# Mutating a minibinder against a DUF4176 protein

The surface this binder covers is built around an exposed strand edge, flanked by loops and a helical patch with aromatic side chains. It belongs to a DUF4176 domain-containing protein from Bacillota.

Target sequence: MENKILPLGSVVTLKGGDDTELMIISRGSTIEELDNHNGKRMVYYDYGSVVIPNGMQSPDTVFFFNRENVKSVLFEGYRNDAEVHFTNHYDSWVQASTVPKGKI

Starting 72-residue minibinder: MEGMTLDEMVQVTKERKEAELRELGIPYDVNVYDSLKDPNKKIIWFTLYPPEDLEDPIYLPGQVIIVYKFDN

Predicted starting complex, target first:
């Protein structure tokens, strides 16, 4: 059963991880990997995150993963009306997309 | 005639995505970053602001991140 997408600011740990605490800063990001030789790969991830307390020191320090990779939810982020609207529509938005889901 | 540099290829890539987003009517911000891990890599980070009338959402209301790597 898929869990509803978590709000921004939620803190989680990952299955198979070392219990590093990750704060969610993005949902449904598309990653395009391109090179100068015509290589192109495009996927999306449910979550982008940063390590607490490090934050986003560089785009390289953002970790992407999916709902099924979450082991524990330590804190659920703040929900205002806009956030509730986002989380209520997220599944239909990803279902309409042709971008395949990435795997870690 | 000289070949394109990494910076030039990144700029072309960024401009193509900008044109696509503008054609779709999706407001955005964009930033280009150097990778801390790989000097031959650039990261083009788009933040999208899709309109609330999302009847045909090709892109999710999040980020589109293009990782461009120059492969020697």

The binder's third strand, residues 63–69, pairs with the backbone of target Thr30, Glu32 and Leu34. The loop before it lies against target Phe86 and Trp93, while the other strands meet the loop around target Pro59.

All structures and binding outcomes here come from computation, not measurement. Each candidate is made from, and compared with, the parent: the best design up to that point.

## Ile65Arg

Does Ile65Arg gain or lose affinity relative to the parent?

Prediction: It loses affinity. In the third strand, Ile65 rests against target Ile31 and Phe64. Arginine gives up that packing and the backbone hydrogen bond to target Glu32, probably because a long, charged side chain suits this nonpolar spot poorly.

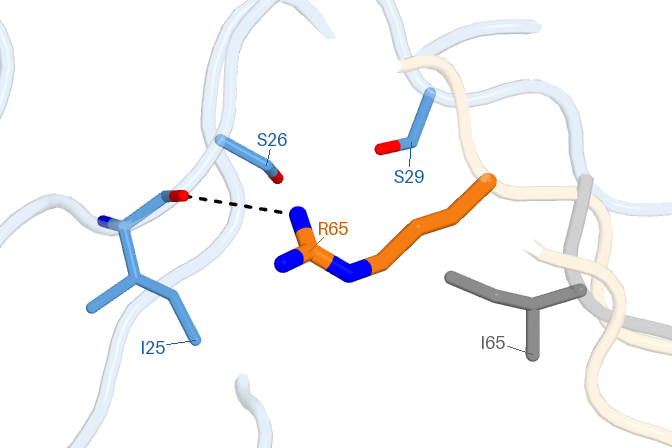
Ile65Arg near target Ile25, Ser26 and Ser29, with the old binder overlaid on the new pose (old side chain gray, new orange, target blue). These views use one predicted model apiece and draw its polar contacts as dashes; a bond that most other predictions lack is treated as absent in the text.

## Asp71Leu

What is the call on Asp71Leu: keep, cut or indifferent?

Prediction: Keep; modelled binding improves. Near the binder's C-terminus, leucine retains the backbone hydrogen bond to target Asn36 and, in this model, trades contact with target His37 for packing against Asp35. Removing a negative charge beside that aspartate may help. Leu71 is carried forward.

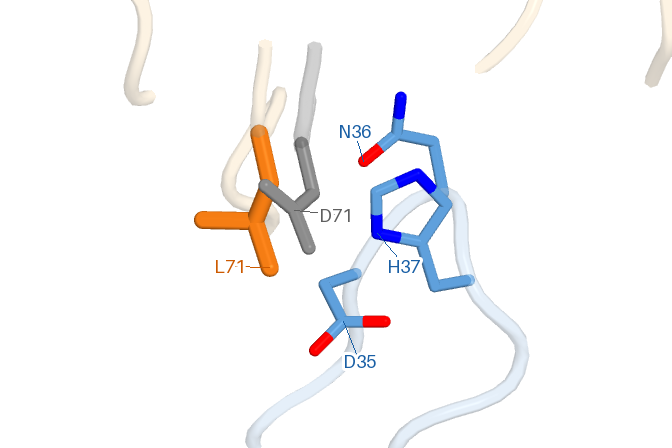
Asp71Leu with target Asp35, Asn36 and His37.

## Thr13Tyr

Tighter or looser binding after Thr13Tyr?

Prediction: Looser. Thr13, in the binder's helix, only grazes target Leu34. Tyrosine packs against it, but binder Ile66 loses its own Leu34 contact, and binder Gln63 loses its hydrogen bonds to target Ser29 and Thr30. The ring may crowd the paired strands.

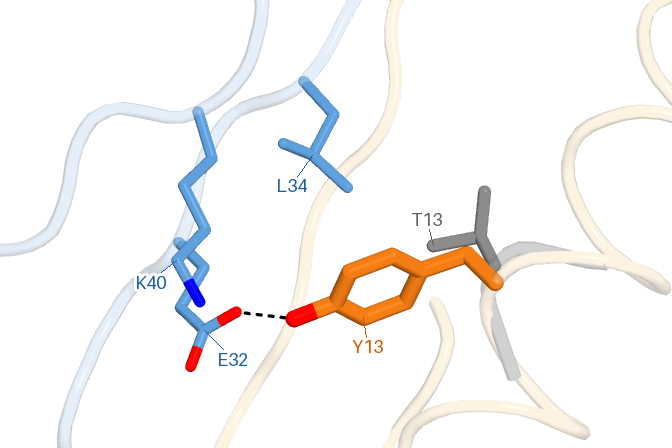
Thr13Tyr with target Glu32, Leu34 and Lys40.

## Met9Gln

Does affinity rise or fall with Met9Gln?

Prediction: It falls sharply. Met9 reaches from the helix to target Asn36, whereas glutamine finds no lasting partner. The salt bridge from binder Lys41 to target Asp60 disappears, as do binder Gln63's hydrogen bonds. Methionine's nonpolar chain may help seat the whole binder.

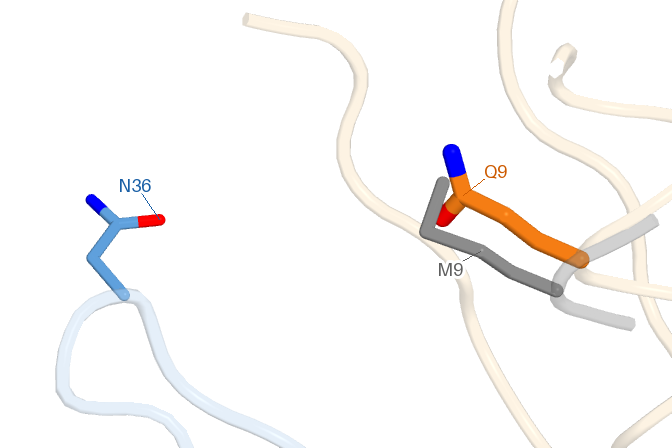
Met9Gln with target Asn36.

## Ile65Thr

Should Ile65Thr be kept or cut, or does it not matter?

Prediction: Cut; computed binding is far worse. Threonine preserves the strand's backbone bonds but no longer packs against target Ile31 and Phe64, and binder Met9, Leu60 and Pro61 also shed contacts. Together with the arginine result, this suggests the position needs hydrophobic bulk.

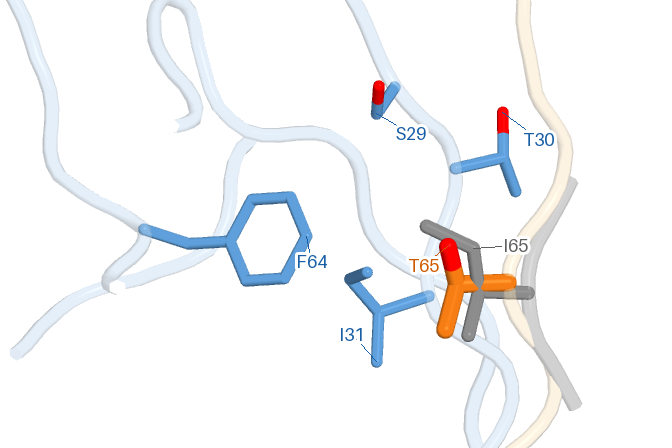
Ile65Thr with target Ser29, Thr30, Ile31 and Phe64.

## Thr47Asp

Does Thr47Asp tighten or loosen binding?

Prediction: It tightens binding. Neither side chain at this second-strand position touches the target consistently, so the contacts do not explain the gain. Asp47 joins Leu71 in the parent.

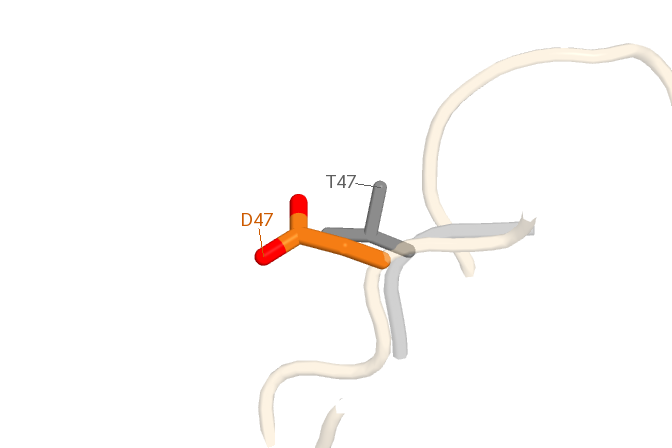
Thr47Asp, with no target residue close enough to draw.

## Pro57Leu

Is affinity gained or lost with Pro57Leu?

Prediction: Neither. Leucine reaches target Trp93 from a loop position where proline has no stable contact. The added packing may be offset by losing proline's rigidity. The parent keeps Pro57.

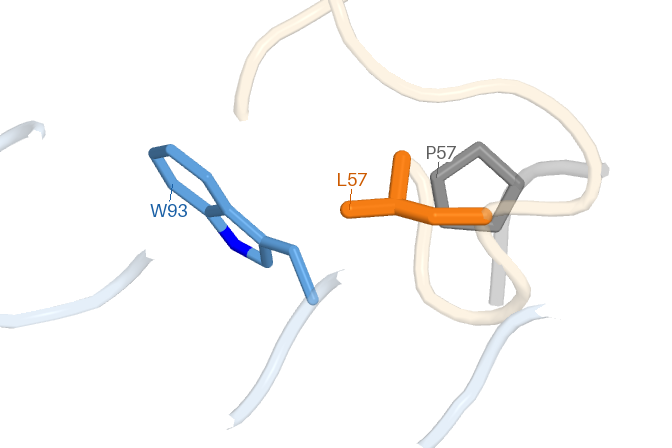
Pro57Leu with target Trp93.

## Lys17Trp

Keep, cut or indifferent for Lys17Trp?

Prediction: Cut; expected binding worsens. Lys17, in the helix, forms a salt bridge with target Glu32. Tryptophan instead hydrogen-bonds to Glu32 and lies against it and target Met42. Binder Arg16 takes over the salt bridge but comes close to target Lys40, and that repulsion may contribute to the loss.

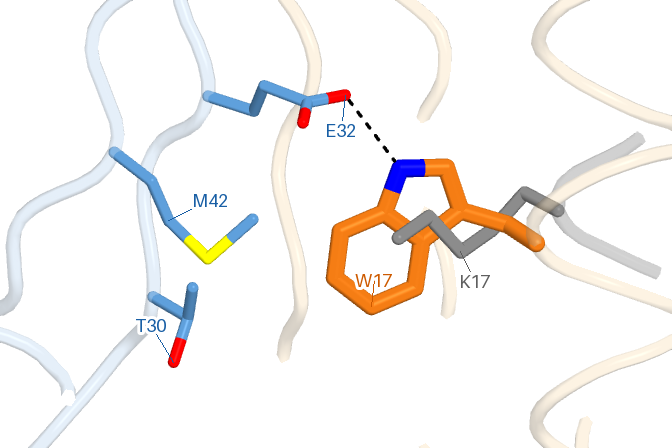
Lys17Trp with target Thr30, Glu32 and Met42.

## Tyr68Gln and Phe70Ser

Tighter or looser with Tyr68Gln and Phe70Ser together?

Prediction: Much looser. Around the third strand's end, Tyr68 covers target Leu34 and Asp35, and Phe70 covers target Asn36. The polar replacements add hydrogen bonds but give up packing on Leu34 and Asn36. The binder shifts, losing its salt bridge to target Glu32. The new bonds apparently cannot compensate, though neither mutation can be blamed alone.

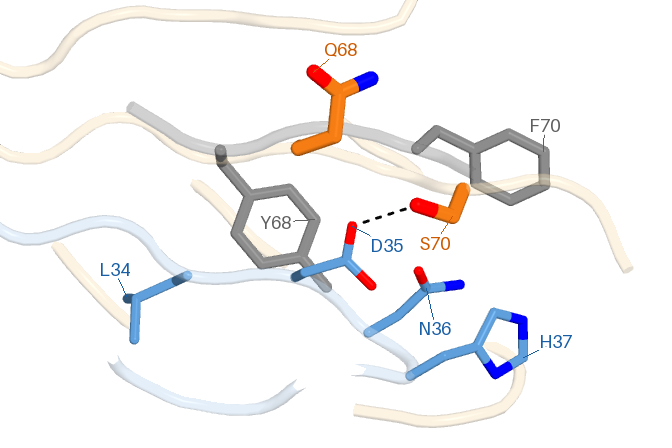
Tyr68Gln and Phe70Ser with target Leu34, Asp35, Asn36 and His37.

## Tyr68Val

Does the Tyr68Val candidate gain or lose affinity?

Prediction: Neither gain nor loss. Valine only brushes target Leu34 and leaves Asp35, while binder Val64 and Val67 pick up packing on target Thr30 and Glu33, respectively. A nonpolar, strand-favoring residue seems an adequate substitute for the ring. The parent retains Tyr68.

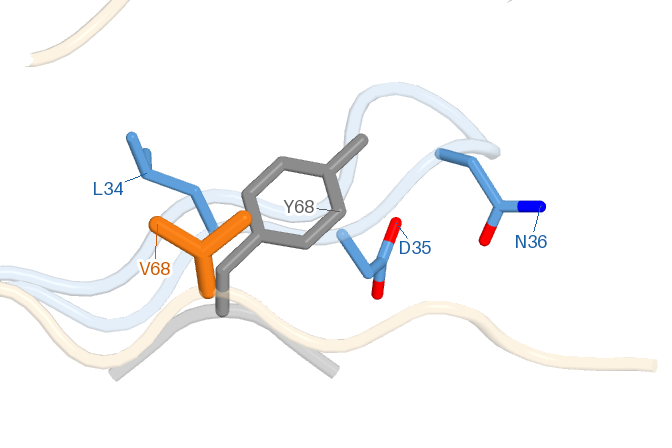
Tyr68Val with target Leu34, Asp35 and Asn36.

## Leu36Phe and Gln63Met

What is the call on Leu36Phe with Gln63Met: keep, cut or indifferent?

Prediction: Cut; modelled binding weakens. In its loop, Phe36 reproduces leucine's contacts with target Ser58 and Asp60. Met63 loses glutamine's hydrogen bonds to target Ser29 and Thr30, and the strand pairing rearranges, with Thr30 bonding to binder Val64 instead of Ile65. That slippage may be the cost, but the mutations are not tested separately.

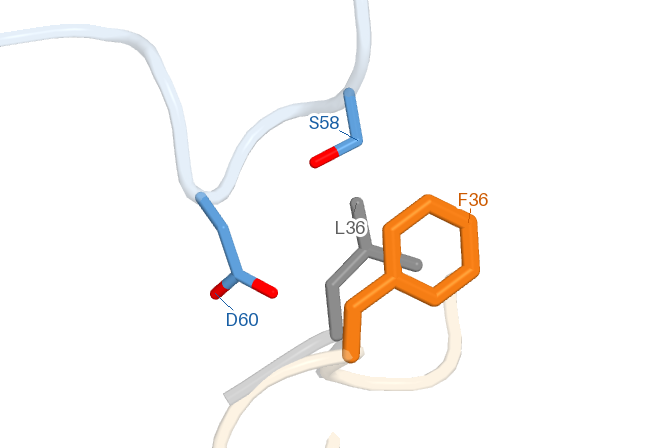
Leu36Phe with target Ser58 and Asp60.

## Val64Ser

Is binding tighter or looser after Val64Ser?

Prediction: Far looser. In the parent, Val64 only skims target Thr30 and Glu32, and serine just reaches target Gly28. Its binder neighbors change more: Gln63 loses its hydrogen bonds and Ile65 leaves target Ile31. Serine favors strands less than valine does, so it may let this segment slip.

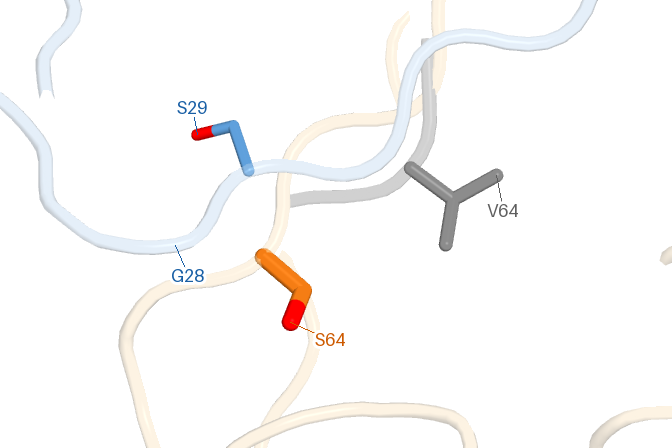
Val64Ser with target Gly28 and Ser29, the old binder overlaid on the new pose.

## Pro61Asp

Does Pro61Asp raise or lower affinity?

Prediction: It lowers affinity. The loop proline sits against target Trp93. Aspartate instead contacts target Arg27 and hydrogen-bonds to its backbone, while binder Gln63 unpairs from target Thr30. A rigid, nonpolar ring probably suits the aromatic patch better.

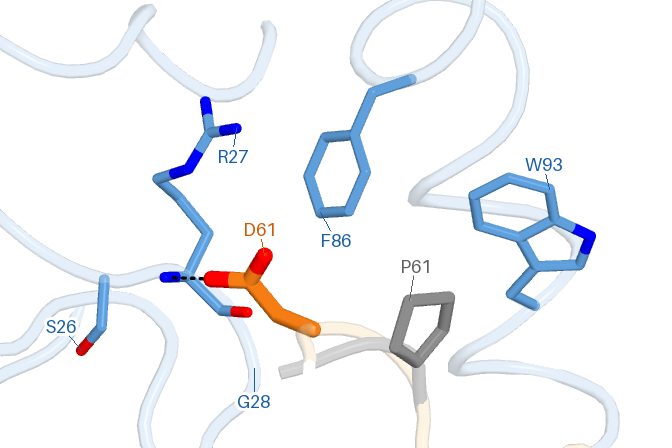
Pro61Asp with target Ser26, Arg27, Gly28, Phe86 and Trp93.

## Thr13Phe and Leu60Asn

Keep, cut or indifferent for Thr13Phe plus Leu60Asn?

Prediction: Cut; computed binding worsens. Phe13 turns the helix's light touch on target Leu34 into packing. In the loop, Asn60 hydrogen-bonds to the backbone of target Gly28 and stays on Val94, but loses leucine's packing on Gly28 and Trp93. Either added bulk in the helix or lost nonpolar cover could be responsible.

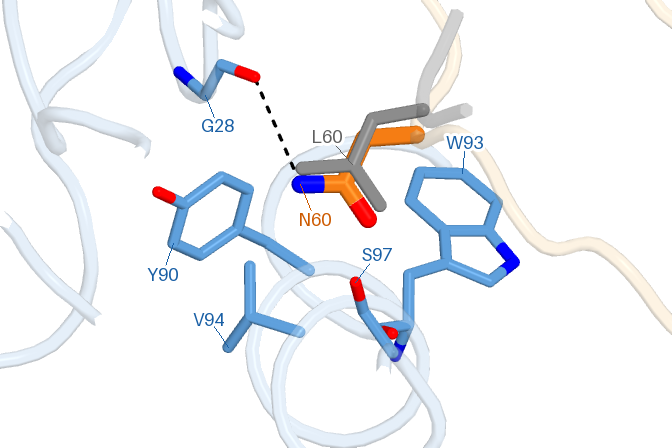
Leu60Asn with target Gly28, Tyr90, Trp93, Val94 and Ser97.

## Ile66Lys

Tighter or looser after Ile66Lys?

Prediction: Much looser. Mid-strand Ile66 lies against target Glu32 and Leu34. Lysine contacts target Ile31 instead and forms a backbone bond, but no salt bridge, with Glu32. Binder Gln63 loses its hydrogen bonds and Leu60 leaves target Val94, suggesting that isoleucine helps keep the strand aligned.

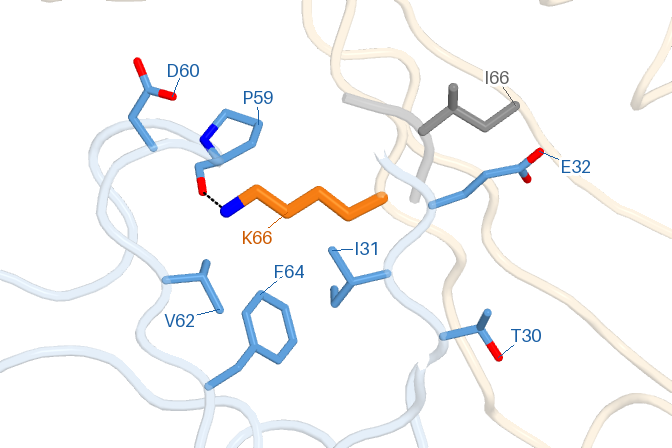
Ile66Lys with target Thr30, Ile31, Glu32, Pro59, Asp60, Val62 and Phe64.

## Leu60Tyr and Val64Tyr

Does the candidate with Leu60Tyr and Val64Tyr gain or lose affinity?

Prediction: It gains affinity. Tyr60 keeps leucine's packing on target Gly28, Trp93 and Val94 and adds a hydrogen bond to the Gly28 backbone. Where valine hardly reaches, Tyr64 spreads over target Thr30, Glu32 and Met42 and hydrogen-bonds to Glu32.

Combining ring packing with polar bonding appears to outweigh the loss of binder Lys17's salt bridge and of Leu71's intermittent contacts with target His37. Each tyrosine's share is unknown, and both are carried forward.

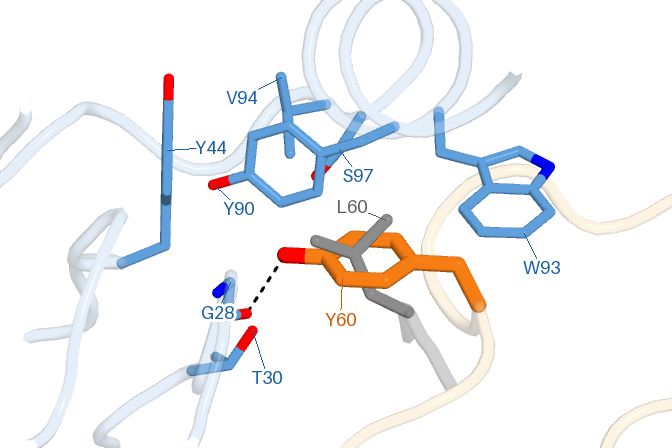
Leu60Tyr with target Gly28, Thr30, Tyr44, Tyr90, Trp93, Val94 and Ser97.

## Pro61Tyr

Should Pro61Tyr be kept or cut, or does it not matter?

Prediction: Cut; expected binding weakens. Tyrosine touches target Phe86 and Trp93, as proline does in this parent, but neighboring Tyr60 loses its hold on target Gly28 and Val94. As with aspartate, the result suggests that proline helps shape the loop.

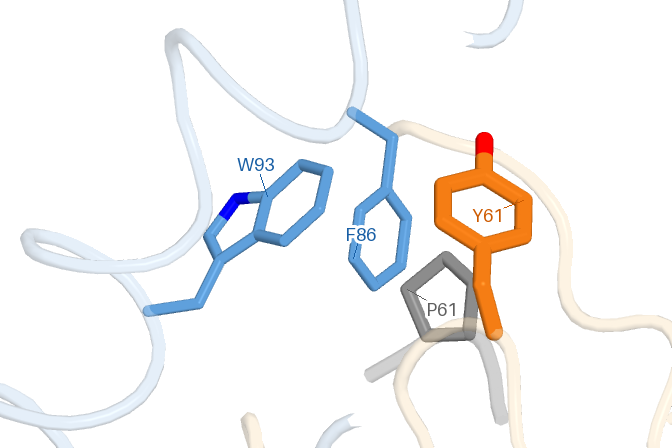
Pro61Tyr with target Phe86 and Trp93.

## Tyr68Arg

Does Tyr68Arg make binding tighter or looser?

Prediction: Far looser. Arginine makes a backbone bond with target Leu34 but loses tyrosine's packing on Leu34 and Asp35. Beyond the strand's other end, binder Tyr60 comes off target Gly28 and Val94. Since valine is tolerated in an earlier parent, the long, charged chain is a likelier cause than the missing ring.

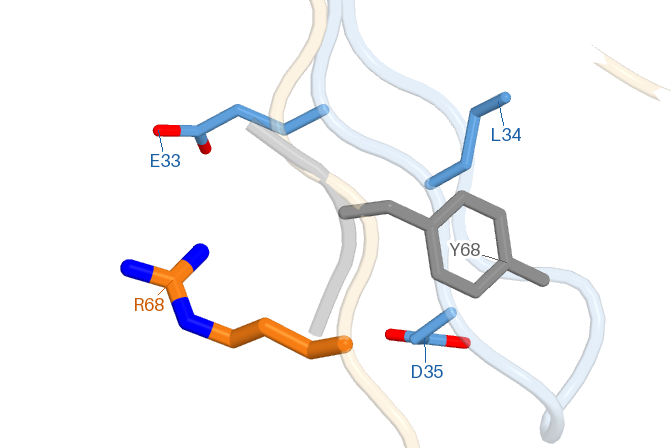
Tyr68Arg with target Glu33, Leu34 and Asp35, the old binder overlaid on the new pose.

## Thr47Asp, Leu60Tyr, Val64Tyr and Asp71Leu together

The best design carries these four mutations. It is predicted to bind far better than the start, and its interface is modelled with confidence.

Final sequence: MEGMTLDEMVQVTKERKEAELRELGIPYDVNVYDSLKDPNKKIIWFDLYPPEDLEDPIYYPGQYIIVYKFLN

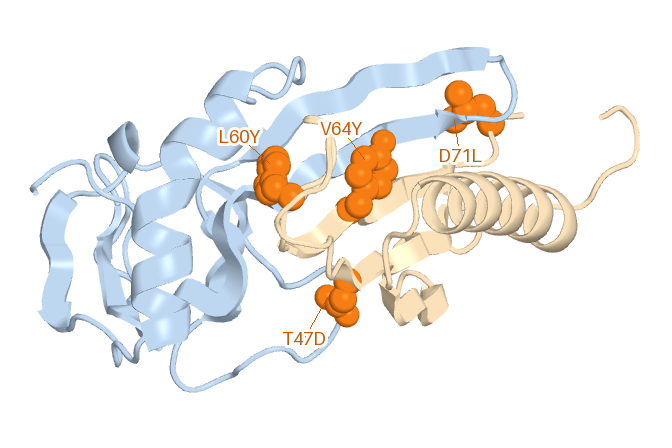
The final complex, with the target pale blue, the binder pale orange and side chains that differ from the start as orange spheres.

## What this target wants from a binder

The predictions favor a binder strand paired with target residues 30–36 and supported by nonpolar side chains: Ile65 against target Phe64, Ile66 against target Leu34, and tyrosine or valine at binder position 68. They favor Tyr60 and Tyr64 as a pair, each packing and hydrogen-bonding, with Pro61 on the aromatic patch. Near target Asp35 and Asn36, binder Met9 and Leu71 are preferred, and Asp47 helps for no visible reason. Binder Tyr33, Ile43 and Trp45 cover target Pro59, but alternatives there are untested.

The predictions disfavor charged or small polar replacements for the strand's nonpolar residues, replacing Pro61, and large aromatics at helix positions 13 and 17. Many weaker-ranked candidates add a local contact while disturbing the strand pairing, so a mutation is best judged across the whole interface.